# Substitutions in a minibinder against a fungal thioesterase domain

The target is a thioesterase domain-containing protein from the leotiomyceta fungi, and the sequence used here may be just one domain of it. Its site consists of an exposed strand edge, a neighboring helix and nearby loops.

Target sequence: MCGHPRIVHGGLLATLLDEGLARCCFDALPSKVAVTARLEVNYRKPTPAGTFVVLRAETQRVEGRKAWVAGRIETLVDETKGEKPVVLVEANGLFISPKAGFSALLSKFT

Starting binder, 68 residues: QFAIASLKFDGNKLEIIIMISPNPKEAKKLFKKEVKKMLKKNGKSLKKEEKEMEKFYEKIVKKFEKLQ

Here is the predicted structure of the unmutated complex.
């Protein structure tokens, strides 16, 4: 988060993706809460500070209490002008909605 | 620092427009400017989206502060 060289910290980008992908699949899961079982983050290009970016996520598959979500952070462009977004970071996540009893147990580890 | 300018659900898809700035005052200023511009173009109430944006923001700040 340093003001110079003005490149966004990779940890912040991963945190944004982790939370964003989880929220994308939230309503599709039984208990409306989920824990991240796996998150793969691929940093393709530096993300400049002081600009707008777009986080896009799409739930790819839901199977019982599991959801696979794909996402990315890209540049904000005007697509009506034929501009194409540049992908800066890609991610894939697996999110699991715990059973009610497991929710109580999991709170002890947070 | 960052600010959330838009959060939109569309079925199985989520779109979040994010302003990332090293200066918290700059981030807030740019966020207000961008929100005002979007309200002019859309003419919609953003109350539900505003609550979801606040929840997202709070969670990110909490999680990221723990990592540092």
């Amino acid at each position: 988060m340093c003001g110079h060289p003005r490149i966004v910290h990779g940890g912040l980008l991963a945190t944004l993706l982790d939370e964003g992908l989880a929220r994308c699949c939230f309503d599709a899961l039984p208990s409306k809460v989920a824990v991240t079982a796996r998150l793969e983050v691929n940093y393709r290009k530096p993300t400049p500070a002081g600009t707008f970016v777009v986080l896009r996520a799409e739930t790819q598959r839901v199977e019982g209490r599991k959801a696979w979500v794909a996402g990315r952070i890209e540049t904000l462009v005007d697509e009506t002008k034929g501009e194409k977004p540049v992908v800066l970071v890609e991610a894939n996540g697996l999110f699991i909605s715990p059973k009610a009893g497991f929710s109580a147990l999991l709170s002890k580890f947070t | 620092q960052f600010a959330i300018a838009s959060l939109k659900f569309d079925g199985n898809k989520l779109e979040i427009i994010i302003m990332i700035s090293p200066n918290p005052k700059e981030a807030k200023k740019l966020f207000k400017k961008e929100v005002k511009k979007m309200l002019k173009k859309n003419g919609k109430s953003l109350k539900k989206e505003e609550k979801e944006m606040e929840k997202f923001y709070e969670k990110i700040v909490k999680k990221f502060e723990k990592l540092q």

The binder's second strand pairs with the target's backbone between Gly50 and Thr59, while its second helix lies along the target helix carrying Leu16, Glu19 and Arg23. Every structure and binding outcome here comes from computation rather than experiment. Each step modifies the parent sequence, meaning the best design so far.

## 1. Methionine 19 to lysine

Binder Met19, on the second strand, rests against target Gly50, Thr51 and Phe52. With lysine, predicted binding is about the same, and the parent sequence stays. Lys19 keeps only the Phe52 contact, which suggests the others contribute little.

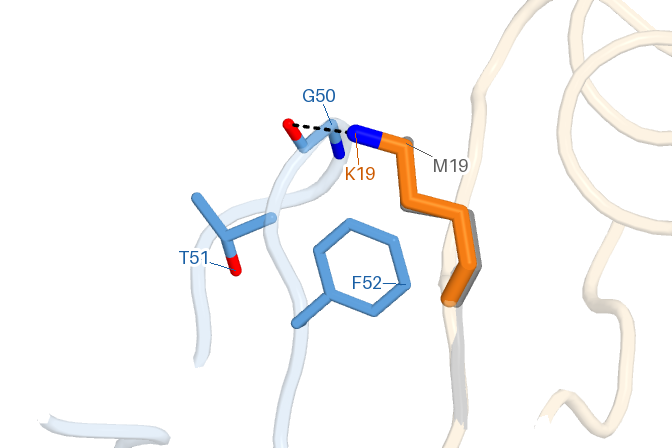
Binder methionine 19 (gray) to lysine (orange), with target Gly50, Thr51 and Phe52 in blue. Throughout, dashed lines are the polar contacts of just the one model drawn; only those that persist from model to model count as bonds in the text.

## 2. Isoleucine 60 to valine

In the binder's second helix, Ile60 touches target Thr15, Leu16 and Glu19. Valine brings a predicted gain and enters the parent sequence. It touches the same residues, so the contacts do not explain the gain, though a smaller side chain may fit more easily between the helices.

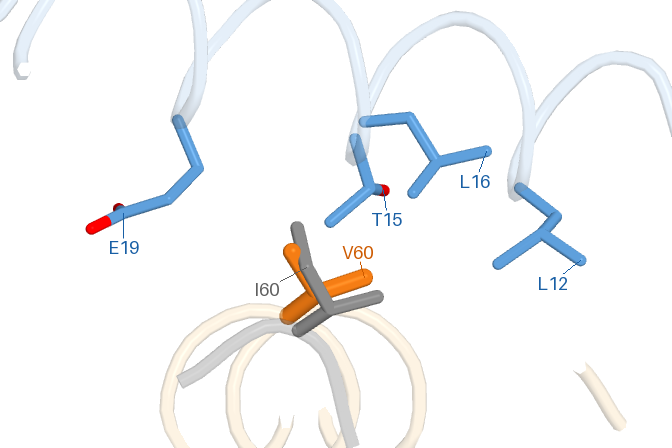
Binder isoleucine 60 to valine, with target Leu12, Thr15, Leu16 and Glu19.

## 3. Phenylalanine 64 to tryptophan

A turn further along, binder Phe64 lies against target His9, Gly11 and Leu12. Tryptophan is predicted to strengthen binding and is carried forward. Its partners are unchanged, but the larger ring probably covers more of the surface that glycine, lacking a side chain, leaves open.

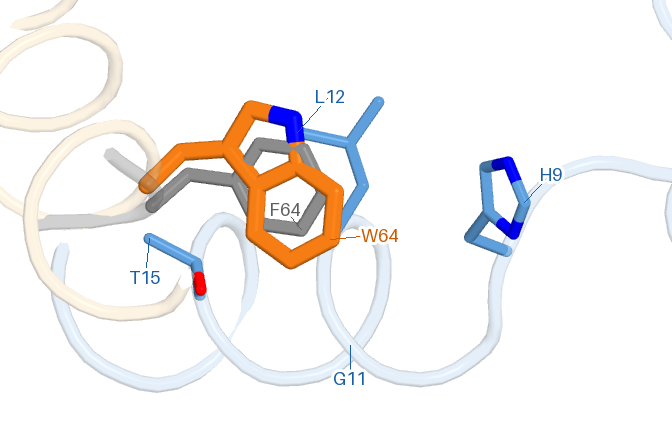
Binder phenylalanine 64 to tryptophan, with target His9, Gly11, Leu12 and Thr15.

## 4. Phenylalanine 9 to leucine

Phe9, on the binder's first strand, now only grazes target Arg23 and Cys24. Leucine makes no clear difference to the prediction and is not kept. It brushes the same residues and target Asp27, so this loose contact does not seem to need a ring.

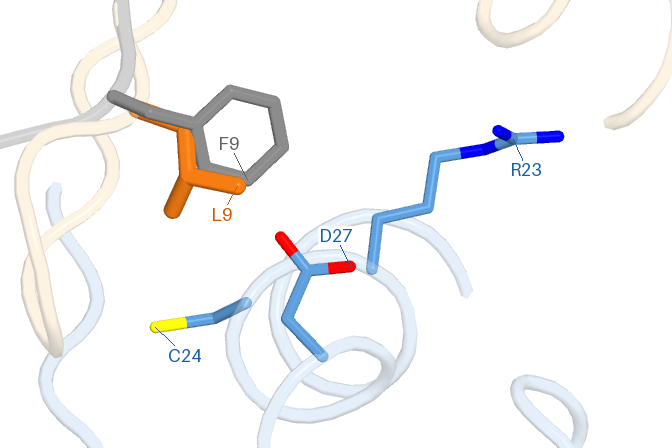
Binder phenylalanine 9 to leucine, with target Arg23, Cys24 and Asp27.

## 5. Isoleucine 16 to glutamate

Binder Ile16, midway along the pairing strand, meets target Leu55 through both packing and backbone hydrogen bonding. Glutamate causes a large predicted loss and is discarded.

Glu16 keeps those contacts and adds a salt bridge to target Arg23. However, binder Phe2 and Phe56 both lose target Leu16, and Phe56 also loses target Gly20. Burying a charge in this hydrophobic cluster likely costs more than the salt bridge returns.

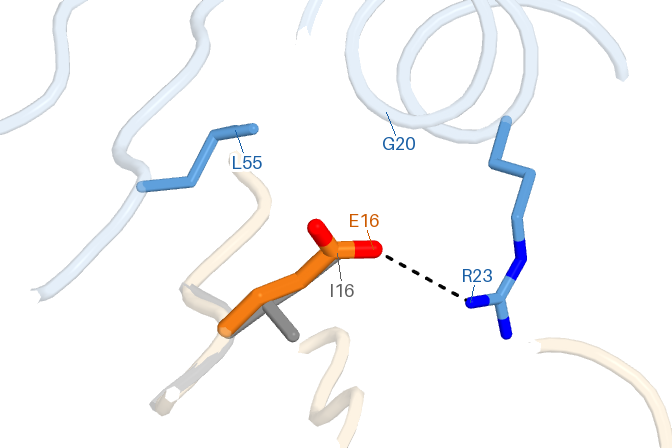
Binder isoleucine 16 to glutamate, with target Gly20, Arg23 and Leu55.

## 6. Isoleucine 18 to leucine

Binder Ile18 contacts target Leu16 and Leu55 and pairs with the backbone of Val53. The leucine variant is predicted to bind about equally well, so isoleucine stays. Leu18 retains the pairing and shifts its packing from Leu55 to Val53, apparently an even trade.

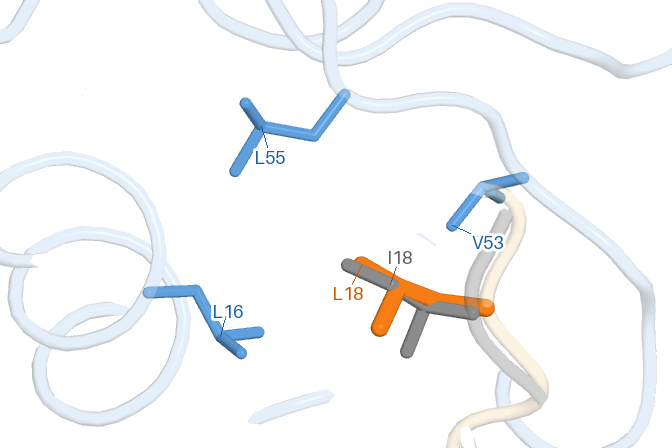
Binder isoleucine 18 to leucine, with target Leu16, Val53 and Leu55.

## 7. Lysine 13 to glutamate

Binder Lys13 lies against target Glu58 at the start of the pairing strand. Reversing the charge leaves predicted binding level and the parent sequence unchanged. Glu13 still touches Glu58 despite their like charges, perhaps because solvent screens the repulsion.

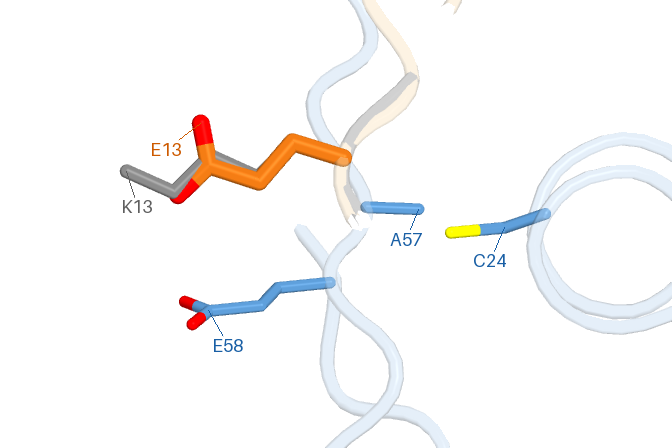
Binder lysine 13 to glutamate, with target Cys24, Ala57 and Glu58.

## 8. Isoleucine 20 to lysine, phenylalanine 56 to proline and leucine 67 to proline

Binder Ile20 touches target Val8 and Val53 and bonds to the backbone of Gly50 and Thr51. In the binder's second helix, Phe56 covers target Leu16, Glu19, Gly20 and Arg23, while Leu67 skims target Thr15. The variant is expected to be a far weaker binder and is dropped.

It cannot be placed reliably on the target, so its contacts are unknown. The prolines may break the helix, and lysine may suit a hydrophobic patch poorly, but their effects cannot be separated.

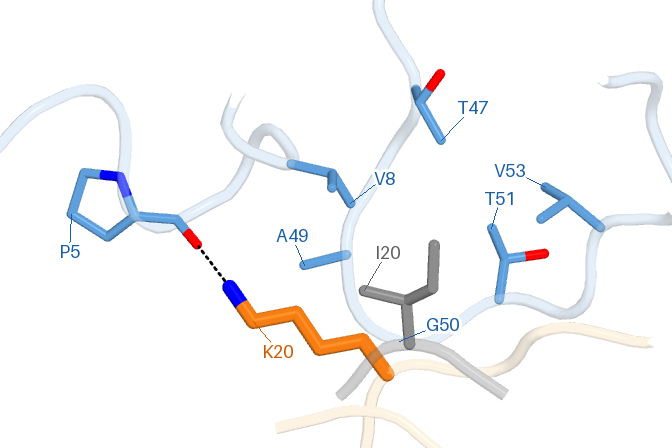
Binder isoleucine 20 to lysine, with target residues including Val8, Gly50, Thr51 and Val53.

## 9. Methionine 19 to histidine

Binder Met19 still sits against target Gly50, Thr51 and Phe52. Histidine is roughly neutral in the prediction and is not adopted. It preserves that packing and hydrogen bonds to the Gly50 backbone, a bond that may merely replace one with water.

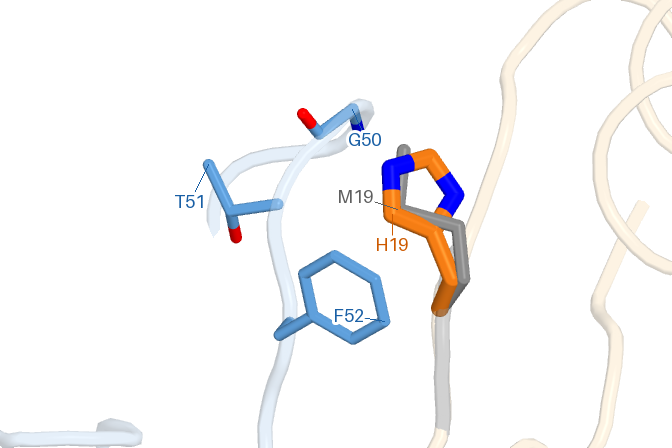
Binder methionine 19 to histidine, with target Gly50, Thr51 and Phe52.

## 10. Glutamate 26 to aspartate

Glu26, in the binder's first helix, has no lasting contact with the target. Predicted binding hardly moves, and the parent sequence stands. Aspartate keeps the charge and likewise finds no partner.

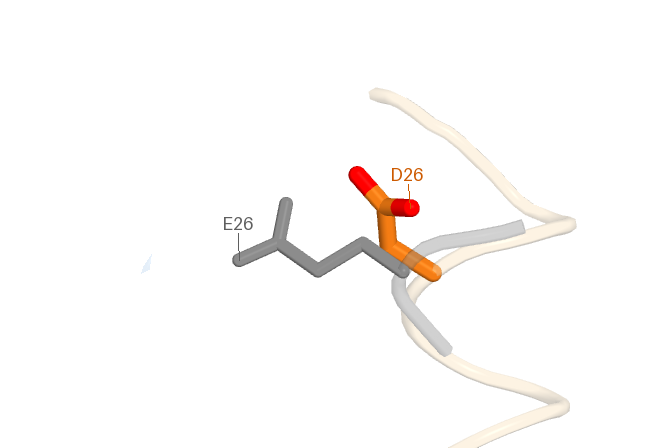
Binder glutamate 26 to aspartate, with the old binder overlaid on the new pose and no target residue near enough to draw.

## 11. Asparagine 12 to methionine

Binder Asn12, in a loop, hydrogen bonds to target Glu58 and the backbone of Thr59. Methionine yields neither a predicted gain nor a loss and is set aside. Only the backbone pairing with Thr59 survives, suggesting that the asparagine side chain is dispensable.

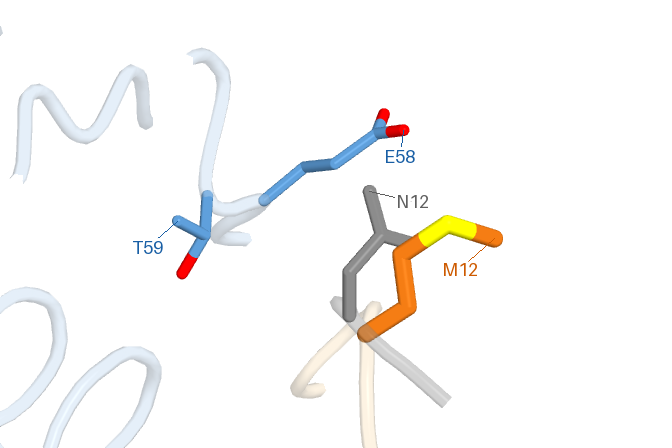
Binder asparagine 12 to methionine, with target Glu58 and Thr59.

## 12. Lysine 66 to tyrosine

Near the binder's end, Lys66 just reaches target Thr110. The variant is expected to bind much like the parent sequence, which is retained. Tyrosine makes no persistent contact, consistent with a peripheral position, while binder Lys59 picks up Thr110.

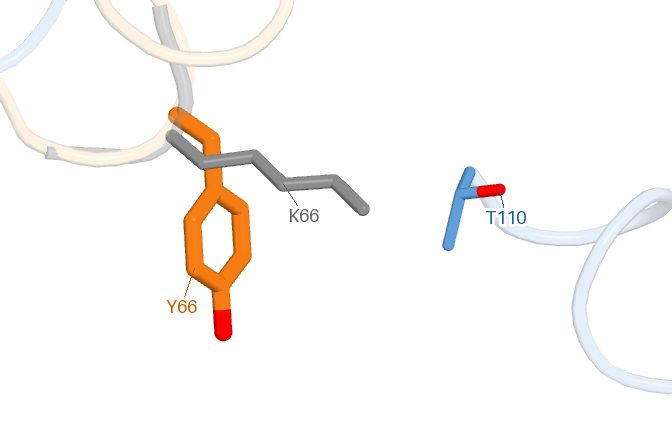
Binder lysine 66 to tyrosine, with target Thr110.

## 13. Methionine 19 to lysine, isoleucine 20 to methionine and lysine 59 to arginine

Binder Met19 contacts target Gly50 through Phe52, Ile20 packs against target Val8 and Val53, and Lys59 leans on target Glu19. Together the substitutions are predicted to strengthen binding, and all join the parent sequence.

Met20 keeps its predecessor's contacts and also reaches target Leu16. Arg59 forms a salt bridge with Glu19, and Lys19 hydrogen bonds to the Gly50 backbone. Lys19 alone is neutral on the earlier parent sequence of step 1, so the added packing or the salt bridge is the likelier cause, though neither is isolated.

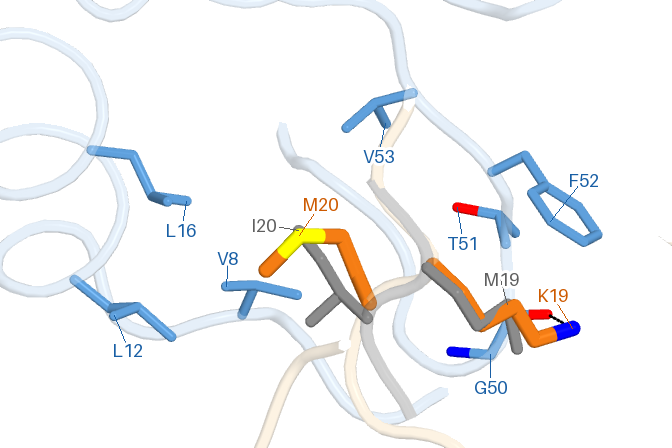
Binder isoleucine 20 to methionine and methionine 19 to lysine, with target residues including Val8, Leu16, Gly50, Phe52 and Val53.

## 14. Leucine 14 to phenylalanine, glutamate 15 to asparagine and methionine 20 to valine

Binder Leu14 touches target Gly20, Arg23 and Cys24. Its neighbor Glu15 contacts target Val54 and forms a salt bridge with Arg56, while binder Met20 spans target Val8, Leu16 and Val53. This combination is predicted to bind far worse and is rejected.

Phe14 keeps leucine's partners, but Asn15 holds only a hydrogen bond to Arg56. Val20 loses target Leu16, Val53 and the backbone bond to Thr51. Loosening both ends of the strand plausibly explains the result, although no single substitution can be blamed.

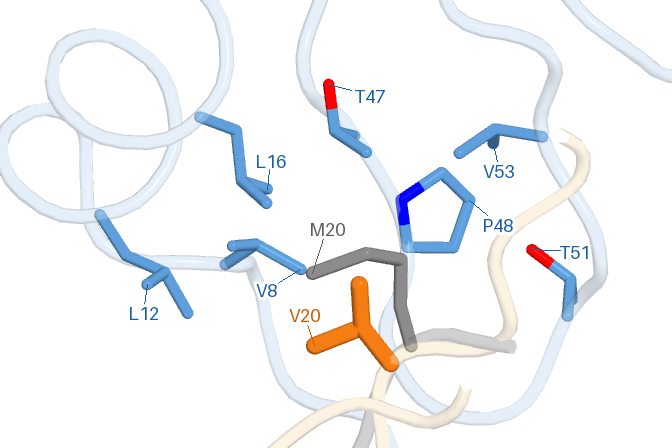
Binder methionine 20 to valine, with target residues including Val8, Leu16, Thr51 and Val53.

## 15. Lysine 13 to isoleucine

Binder Lys13 remains alongside target Glu58. Isoleucine gives a predicted loss, so lysine stays. Ile13 still touches Glu58, but binder Ser21 loses target Ala49, and binder Phe31 and Val35 lose target Phe52. Since glutamate is tolerated in step 7, the branched, nonpolar side chain is a likelier cause than the missing positive charge.

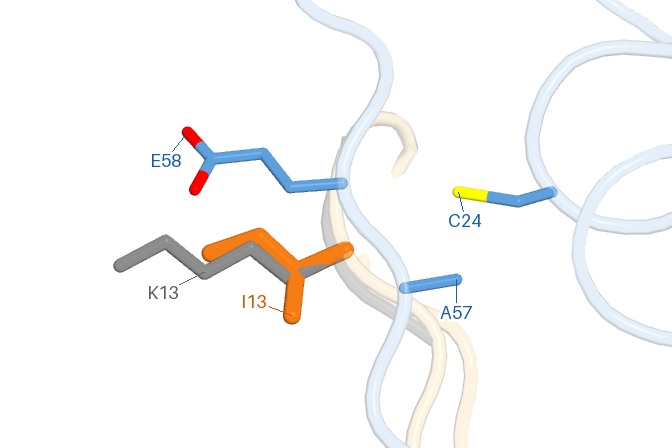
Binder lysine 13 to isoleucine, with target Cys24, Ala57 and Glu58.

## 16. Lysine 63 to arginine

Binder Lys63 rests on target Thr15 and forms salt bridges with Asp18 and Glu19. Arginine is predicted to weaken binding and is not retained. It keeps these contacts and adds packing against Glu19, so the local contacts offer no explanation. Binder Phe31, Val35 and Met38 lose target Phe52 as binder Leu30 gains it, which may reflect a shift of the first helix.

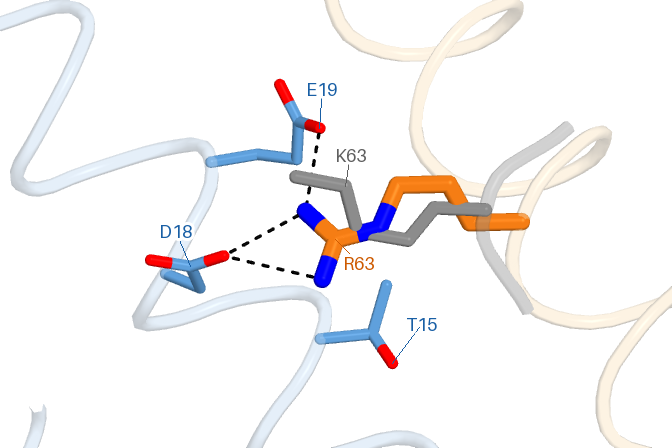
Binder lysine 63 to arginine, with target Thr15, Asp18 and Glu19.

## The final design and what the target favors

The best design comes from step 13 and is predicted to bind far better than the start, with a confidently modelled interface. It carries the new residues Lys19, Met20, Arg59, Val60 and Trp64.

Final sequence: QFAIASLKFDGNKLEIIIKMSPNPKEAKKLFKKEVKKMLKKNGKSLKKEEKEMEKFYERVVKKWEKLQ

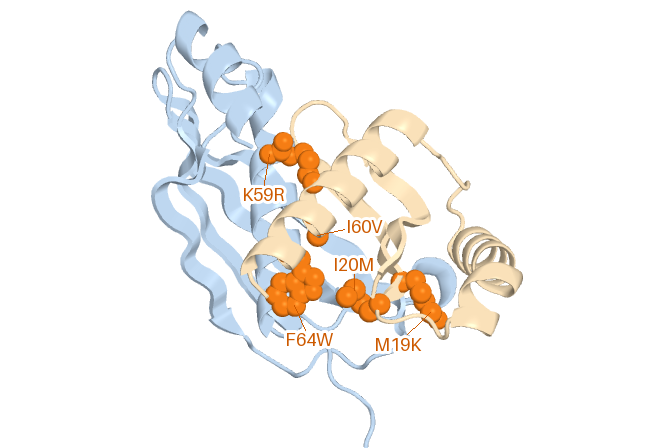
The final complex, with the target pale blue, the binder pale orange and side chains that differ from the start as orange spheres.

The predictions favor a binder strand that pairs with the target's exposed backbone, with hydrophobic side chains at binder positions 14, 16, 18 and 20. Position 18 accepts leucine or isoleucine. The favored strand has a long methionine at 20 reaching target Leu16 and a glutamate at 15 facing target Arg56, though evidence for both comes from combined substitutions.

On the binder's second helix, the predictions favor a small valine at 60 and a broad tryptophan at 64. Alongside them, Phe56 covers the target helix, Arg59 pairs with target Glu19, and lysine is preferred to arginine at 63, opposite target Asp18 and Glu19. Binder positions 9, 12, 19, 26 and 66 tolerate the substitutions tried, and 13 accepts either charge.

The predictions disfavor glutamate at binder position 16, even with a new salt bridge, and isoleucine at 13. They also disfavor combinations that put prolines in the second helix with a charge at 20, or that enlarge 14 while removing the charge at 15 and shortening 20.